Designing a minibinder for a nematode AMP-binding enzyme domain

A tryptophan, the only one in the target's sequence, sat on a helix beside a stretch of exposed strand. This was the binding site on an AMP-binding enzyme C-terminal domain-containing protein from Strongyloidea, and the binder was a 66-residue miniprotein. Every structure and binding outcome here came from computation, not experiment.

Target: MDEEGSIEIVANKEDLIYDNNNGLVEHWNIERLLNQNDLIKGVQVVSIGRGQPVTAVCVLRNSQTNISHVRSELVAMCKKHMFPIPDRFAFVHDFPRIHTKIQKYRIREMLREGRISVY

Starting binder: GRDASRYPVVIVAFPADVDADDLVRRGAPIPVSEAPIDADARDPARVDRLPDDDPNHHYLLARRLP

Backbone model:
Amino acid sequence: MDEEGSIEIVANKEDLIYDNNNGLVEHWNIERLLNQNDLIKGVQVVSIGRGQPVTAVCVLRNSQTNISHVRSELVAMCKKHMFPIPDRFAFVHDFPRIHTKIQKYRIREMLREGRISVY
Amino acid sequence: GRDASRYPVVIVAFPADVDADDLVRRGAPIPVSEAPIDADARDPARVDRLPDDDPNHHYLLARRLP
Repeated sequence: MDEEGSIEIVANKEDLIYDNNNGLVEHWNIERLLNQNDLIKGVQVVSIGRGQPVTAVCVLRNSQTNISHVRSELVAMCKKHMFPIPDRFAFVHDFPRIHTKIQKYRIREMLREGRISVY
Repeated sequence: GRDASRYPVVIVAFPADVDADDLVRRGAPIPVSEAPIDADARDPARVDRLPDDDPNHHYLLARRLP
């Protein structure tokens, strides 16, 4: 048998994130971890460019929940699992979609344009 | 050696008629023999040389399974 093995598709190439040292940020793993938190409905981890801040853009399950509390819980999750901590957090009402597909490109554009507050 | 199929995180090219969004959403394992590896995703210079708007391919990020 030739070399064998399997791969798992995890993201689109256009959504890749590299940190200030050109290290790959495994945003799909951060998203999978943080999506386990029951205070949020979803999270998309994005950056607007090479070496730019890594932002976790979240949708709160309850819009009245204290943002500082949610941020602290998500940071604690990253620390507990020895995952990289996003540089900033943002909270939006919902993600932009076409049909059911979340449009990460539009999230990046909203961040670039200063239309989303970061914490 | 540095066999491209052994990189832990890679860029793979799929034909444009493959539903790339479905592949990402399902995350199902794909045999390496069916996934032409184009670049080591940990090498941004190599990744930057890949086409941005190739109408014949979708470029996806994949991790190698144990």

In the starting model, binder strands formed backbone hydrogen bonds along the target from Gly5 to Lys13, while the tryptophan, Trp28, met binder Val9 and Leu61. A script chose edits to the binder, and each variant was compared with the template, the best design up to that point.

Variant 1. Threonine went in place of Val32, a loop residue that lay against target Gly5 and Ser6 and shared a backbone hydrogen bond with Gly5. The edit was predicted to be tolerated, and the template stayed. Threonine kept that bond and added one to the Gly5 backbone, perhaps offsetting the packing it lost.

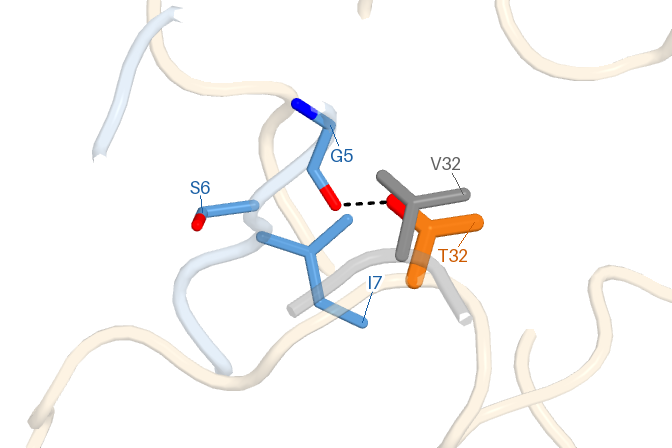
Threonine in place of Val32 near target Gly5, Ser6 and Ile7, with the old side chain gray, the new one orange and target residues blue. In every panel, a dashed line is a polar contact in that particular model; some don't hold up in repeat predictions, and the text doesn't count them.

Variant 2. Valine went in place of Leu23, which packed against target Ile9, and isoleucine in place of Tyr59, which lay along target Lys13 and bonded to its backbone. Predicted affinity fell sharply. No reliable binding arrangement emerged. Both new side chains branch close to the backbone and may have lacked the reach of the originals, though either edit could have been responsible.

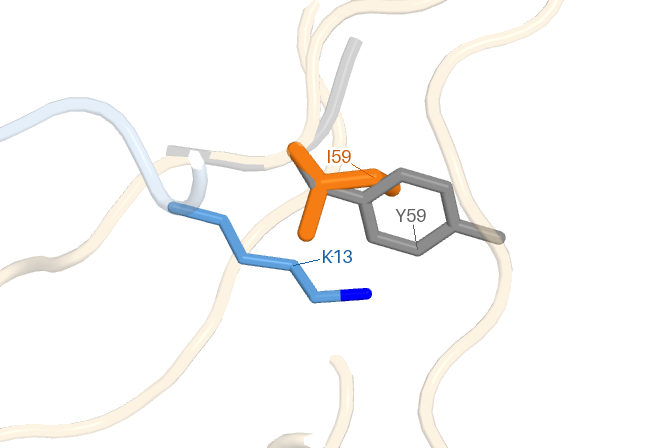
Isoleucine in place of Tyr59, beside target Lys13.

Variant 3. This variant had leucine in place of Val47, which touched target Lys13, and lysine in place of Leu61, a strand residue nestled among target Val10, Ala11, Leu16 and Trp28. The pair was predicted to be severely damaging, and the complex could not be modelled with confidence. Burying a charge in that oily patch was the likelier problem, although lysine was not tested alone.

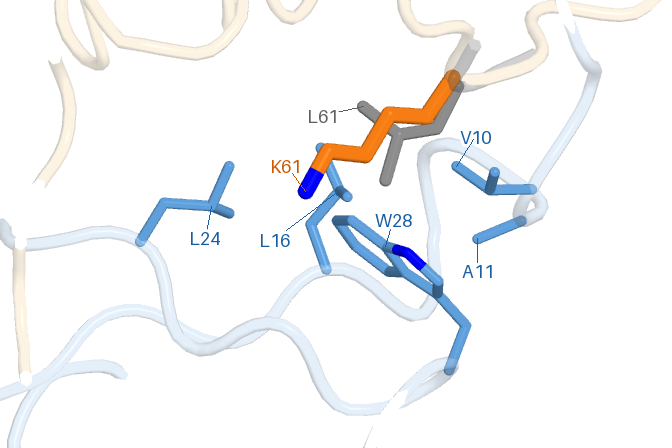
Lysine in place of Leu61, with target Val10, Ala11, Leu16, Leu24 and Trp28.

Variant 4. Leucine in place of Pro29, which only grazed target Ser6 and Ile7, came with glutamine in place of Arg42, which rested on target Leu24. Computed binding went down steeply, leaving the binder's position uncertain. Proline may have held its strand in shape, or arginine's long side chain may have been needed over Leu24.

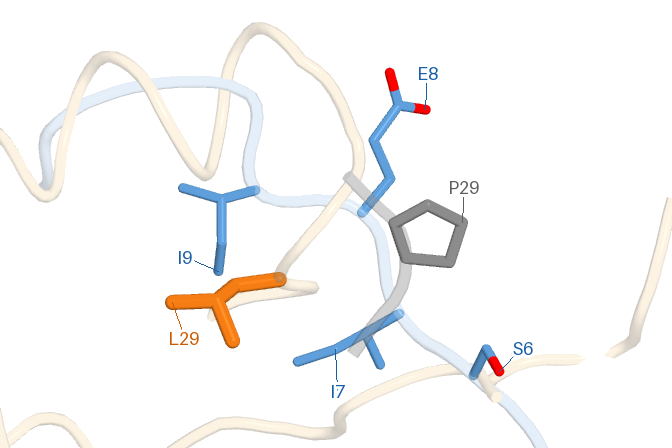
Leucine in place of Pro29, overlaid on the template's pose near target Ser6, Ile7, Glu8 and Ile9.

Variant 5. Isoleucine went in place of Ala28, at the fringe of target Ile7, and asparagine in place of Asp52, which formed a salt bridge with target Lys13. Predicted affinity held about level, so neither edit was kept. Isoleucine still only brushed Ile7, while asparagine hydrogen-bonded to Lys13, suggesting that a neutral polar partner could serve that lysine.

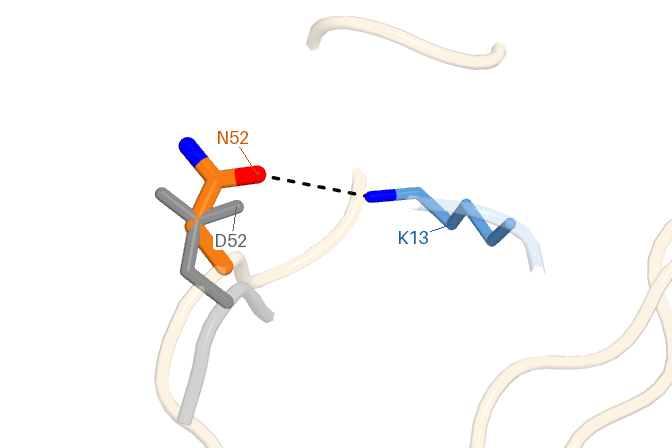
Asparagine in place of Asp52, beside target Lys13.

Variant 6. Phenylalanine was put in place of Gly27, a loop residue in faint contact with target Glu8. Computed binding hardly moved, and the template was unchanged. The ring settled against target Arg32, so there was room for a large side chain, but filling it apparently was not enough.

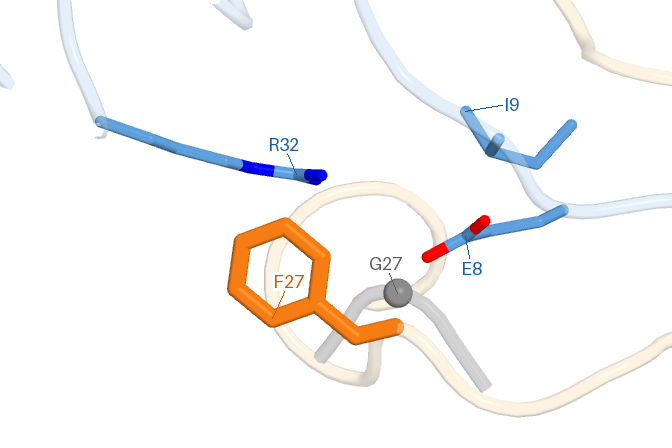
Phenylalanine in place of Gly27, near target Glu8, Ile9 and Arg32.

Variant 7. Glutamate went in place of Val12, which packed against target Ile7, and serine in place of Val24, which did the same at target Ile9. Together they were predicted to destabilize the complex greatly. No trustworthy pose remained. Each put a polar group against a greasy isoleucine, a plausible cost, but their shares could not be separated.

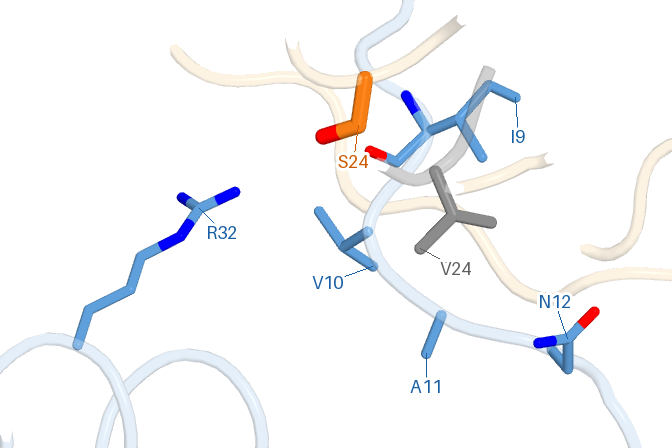
Serine in place of Val24, overlaid on the template's pose near target Ile9, Val10, Ala11, Asn12 and Arg32.

Variant 8. Here isoleucine stood in place of Val9, which touched target Leu24 and Trp28, and histidine in place of Asp48, the salt-bridge partner of target Arg50. The edits were predicted to be tolerated, without displacing the template. Isoleucine kept valine's neighbours, histidine made no lasting contact, and binder Arg63 slipped off target Val10. The salt bridge seemed dispensable, unless the larger isoleucine masked its loss.

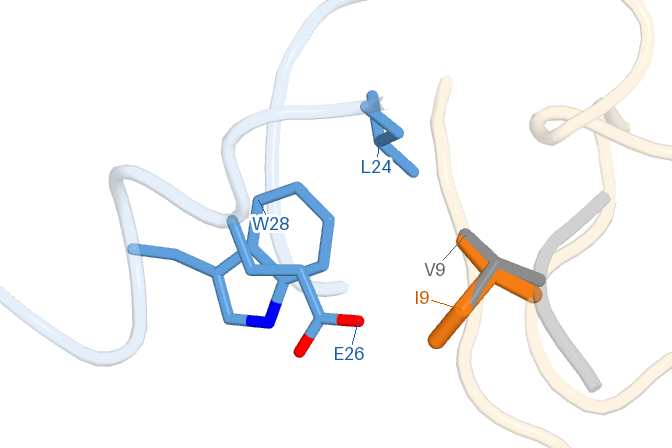
Isoleucine in place of Val9, facing target Leu24, Glu26 and Trp28.

Variant 9. Glutamine went in place of Ile30, a strand residue that paired with the backbone of target Ile7 and leaned on target Ile9. Predicted affinity fell. Glutamine held neither contact, and binder Val32 also let go of target Gly5 and Ser6. Isoleucine's oily, strand-favoring side chain had probably secured this whole edge.

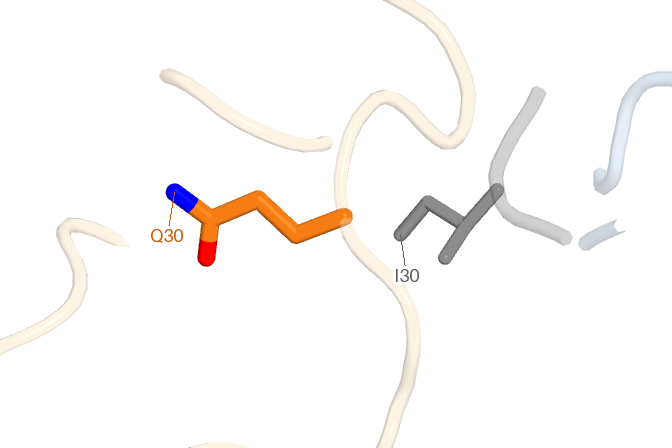
Glutamine in place of Ile30, with the old binder overlaid on the new pose and no target residue close enough to draw.

Variant 10. Serine in place of Asp3, which had no regular target contact, accompanied isoleucine in place of Leu60, which touched target Ile9 and Asn12. Computed binding went down. Serine made no contact either, and isoleucine kept Ile9 but lost Asn12. That pointed to leucine's shape as the better fit, though an effect of serine could not be excluded.

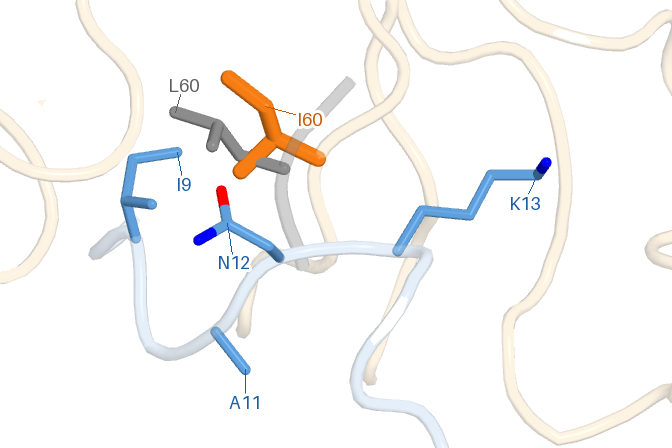
Isoleucine in place of Leu60, near target Ile9, Ala11, Asn12 and Lys13.

Variant 11. Tryptophan went in place of both Asp21, which formed a salt bridge with target Lys101, and Val47, which touched target Lys13. The combination was predicted to be highly damaging, and the model found no convincing way to seat the binder. Crowding by either bulky ring, or the missing charge pair, could have explained it.

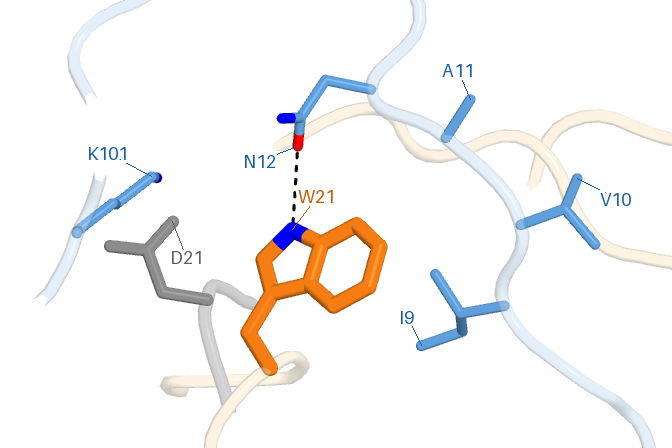
Tryptophan in place of Asp21, with target Ile9, Val10, Ala11, Asn12 and Lys101.

Variant 12. Methionine was tried in place of Phe14, a strand residue packed against target Ile9. Predicted affinity was essentially unchanged, as was the template. Methionine made no steady contact, while binder Val24 picked up target Val10 and binder Arg63 lost it. The aromatic ring evidently contributed little.

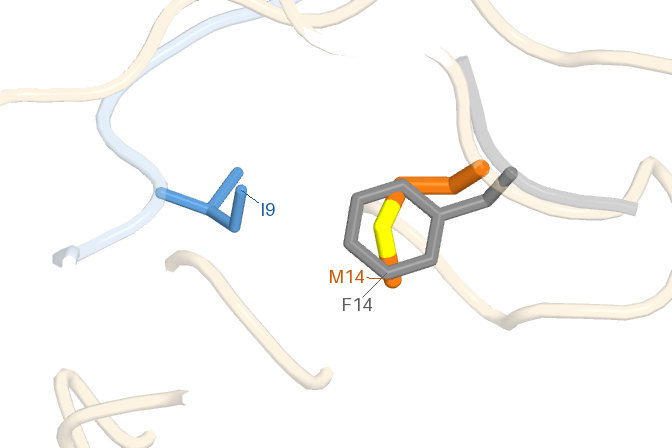
Methionine in place of Phe14, near target Ile9.

Variant 13. Asparagine went in place of Leu23, on target Ile9, and phenylalanine in place of Tyr59, along target Lys13. This was predicted to destabilize the complex. Phenylalanine preserved tyrosine's packing and backbone bond, whereas asparagine lost hold of Ile9. Suspicion therefore fell on removing Leu23, which variant 2 had also done.

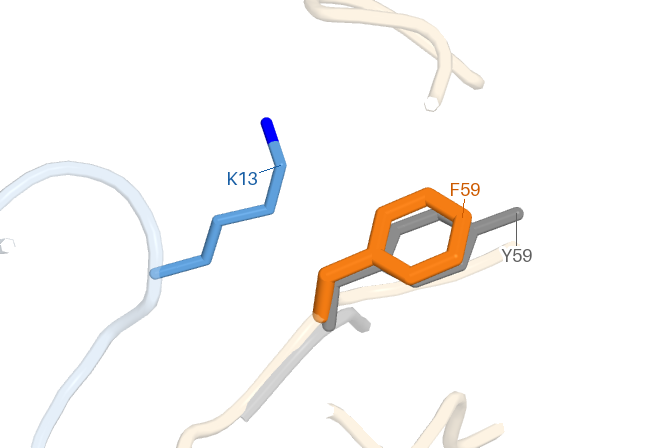
Phenylalanine in place of Tyr59, beside target Lys13.

Variant 14. Arginine went in place of Gly27, which scarcely reached target Glu8. The edit was predicted to be advantageous, and this variant became the template. Arginine packed against target Glu8 and Arg32, and binder Val24 gained target Val10. Unlike phenylalanine, it brought a flexible, positive side chain to the acidic Glu8, which may have outweighed repulsion from Arg32.

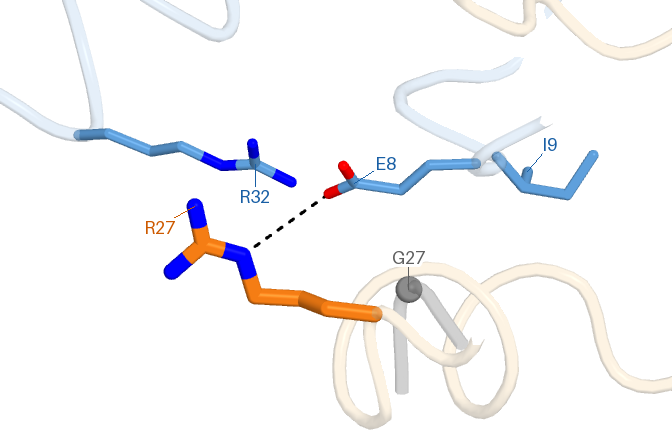
Arginine in place of Gly27, near target Glu8, Ile9 and Arg32.

Variant 15. Valine was put in place of Arg42, the loop residue resting on target Leu24. Computed binding dropped a long way. Valine made no stable contact, and the interface shifted: despite some new contacts, binder Val9 lost target Leu24, Val12 lost target Ile7, and Ala41 lost its hydrogen bond to target Tyr18. Arginine may have steadied the loop, consistent with variant 4.

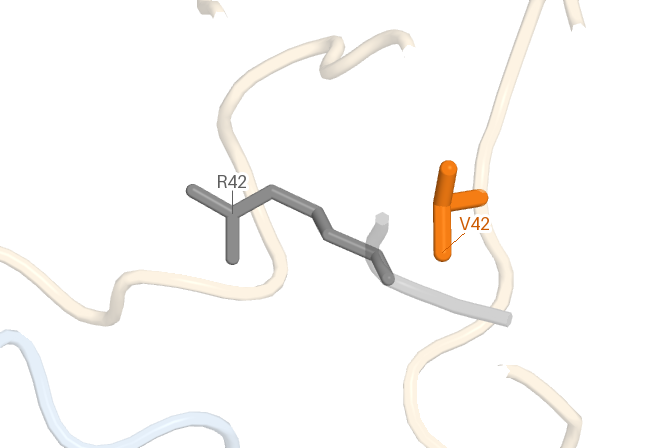
Valine in place of Arg42, with the old binder overlaid on the new pose and no target residue near enough to show.

Variant 16. Tyrosine went in place of Val9, on target Leu24 and Trp28, and arginine in place of Ser33, which had no consistent partner. Predicted affinity rose, and both edits entered the template. Tyrosine kept valine's contacts and reached further to hydrogen-bond with target Glu26, something isoleucine could not do. Arg33 formed a salt bridge with target Glu4, although binder Arg27 lost its packing. Either edit could have supplied the gain.

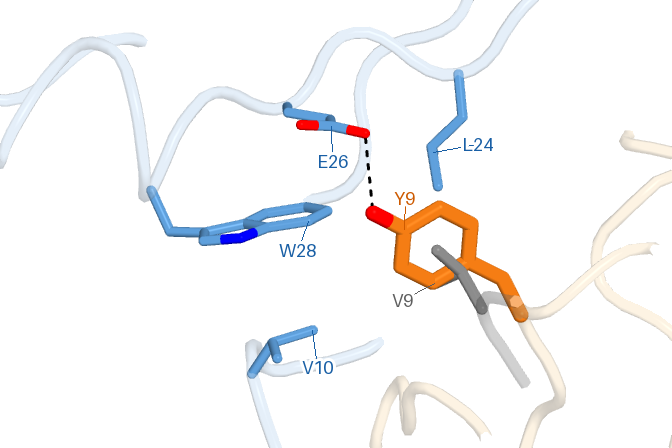
Tyrosine in place of Val9, with target Val10, Leu24, Glu26 and Trp28.

Variant 17. Glycine in place of Arg6, which lacked a steady target contact, was combined with leucine in place of Phe14, on target Ile9. The pair was predicted to stabilize the complex and was carried forward. Glycine made no contact and leucine only skimmed Ile9. Elsewhere, binder Arg27 regained target Glu8 and Arg32 and hydrogen-bonded to target Asn29, while Val24 left target Ile9 and Arg33 lost its salt bridge. The edited residues' own contacts did not explain the gain.

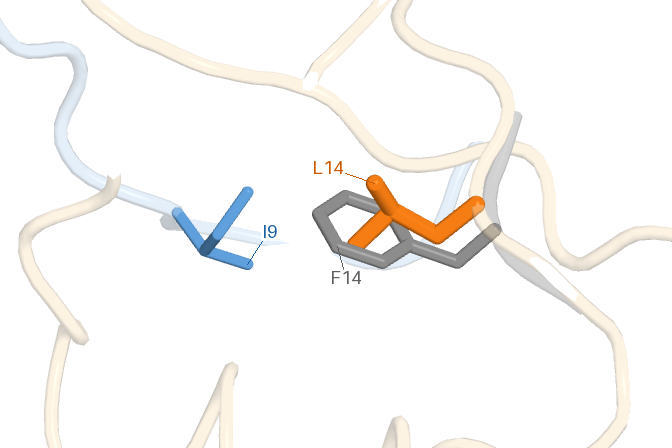
Leucine in place of Phe14, near target Ile9.

Variant 18. Asparagine went in place of Tyr9, which touched target Leu24, Glu26 and Trp28, and glutamate in place of Arg64, marginally in contact with target Ser6 and Ile7. Predicted affinity fell heavily. Glutamate remained just as peripheral, but asparagine retained only Leu24. Losing the ring against Trp28 and the bond to Glu26 was the likelier cause, though the charge reversal may have contributed.

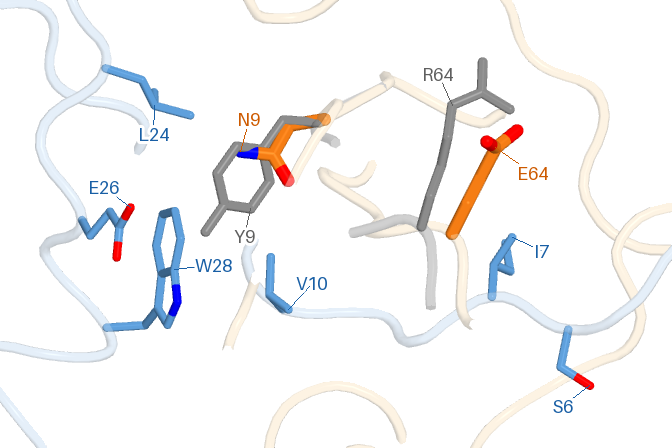
Asparagine in place of Tyr9 and glutamate in place of Arg64, with target Ser6, Ile7, Val10, Leu24, Glu26 and Trp28.

The best design overall was variant 17, carrying Gly6, Tyr9, Leu14, Arg27 and Arg33. Its predicted binding was far better than the starting design's, and its interface was modelled with confidence.

Final binder: GRDASGYPYVIVALPADVDADDLVRRRAPIPVREAPIDADARDPARVDRLPDDDPNHHYLLARRLP

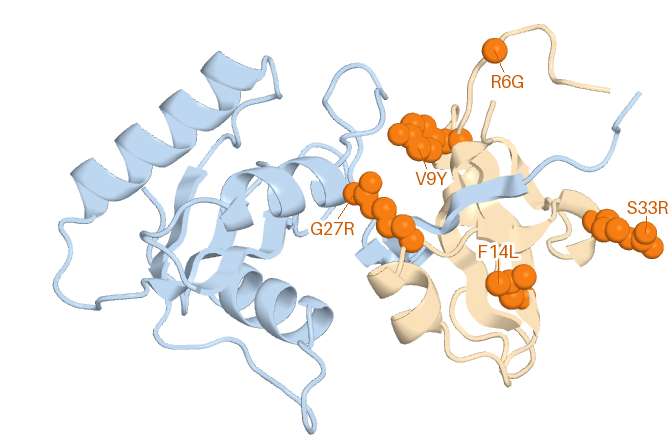
The final complex, with the target pale blue, the binder pale orange and side chains that differ from the start shown as orange spheres.

The predictions favored a binder that paired its backbone with the target's exposed strand, through Ile30 and Val32 on one side and Tyr59, Leu61, Arg63 and Leu65 on the other. Target Ile7 and Ile9 called for hydrophobic cover, most clearly from binder Ile30 and probably from Val12, Leu23 and Leu60. Around target Trp28, the models favored leucine at binder position 61 and tyrosine at 9, whose hydroxyl reached target Glu26. Arginine was preferred at binder position 27, beside target Glu8, and at 42, although that residue had no steady contact in the final model.

Binder positions 14, 32, 48 and 52 appeared more forgiving. The predictions argued against polar or charged replacements in the hydrophobic patches, a short side chain at position 42 and, less certainly, bulky rings at 21 and 47.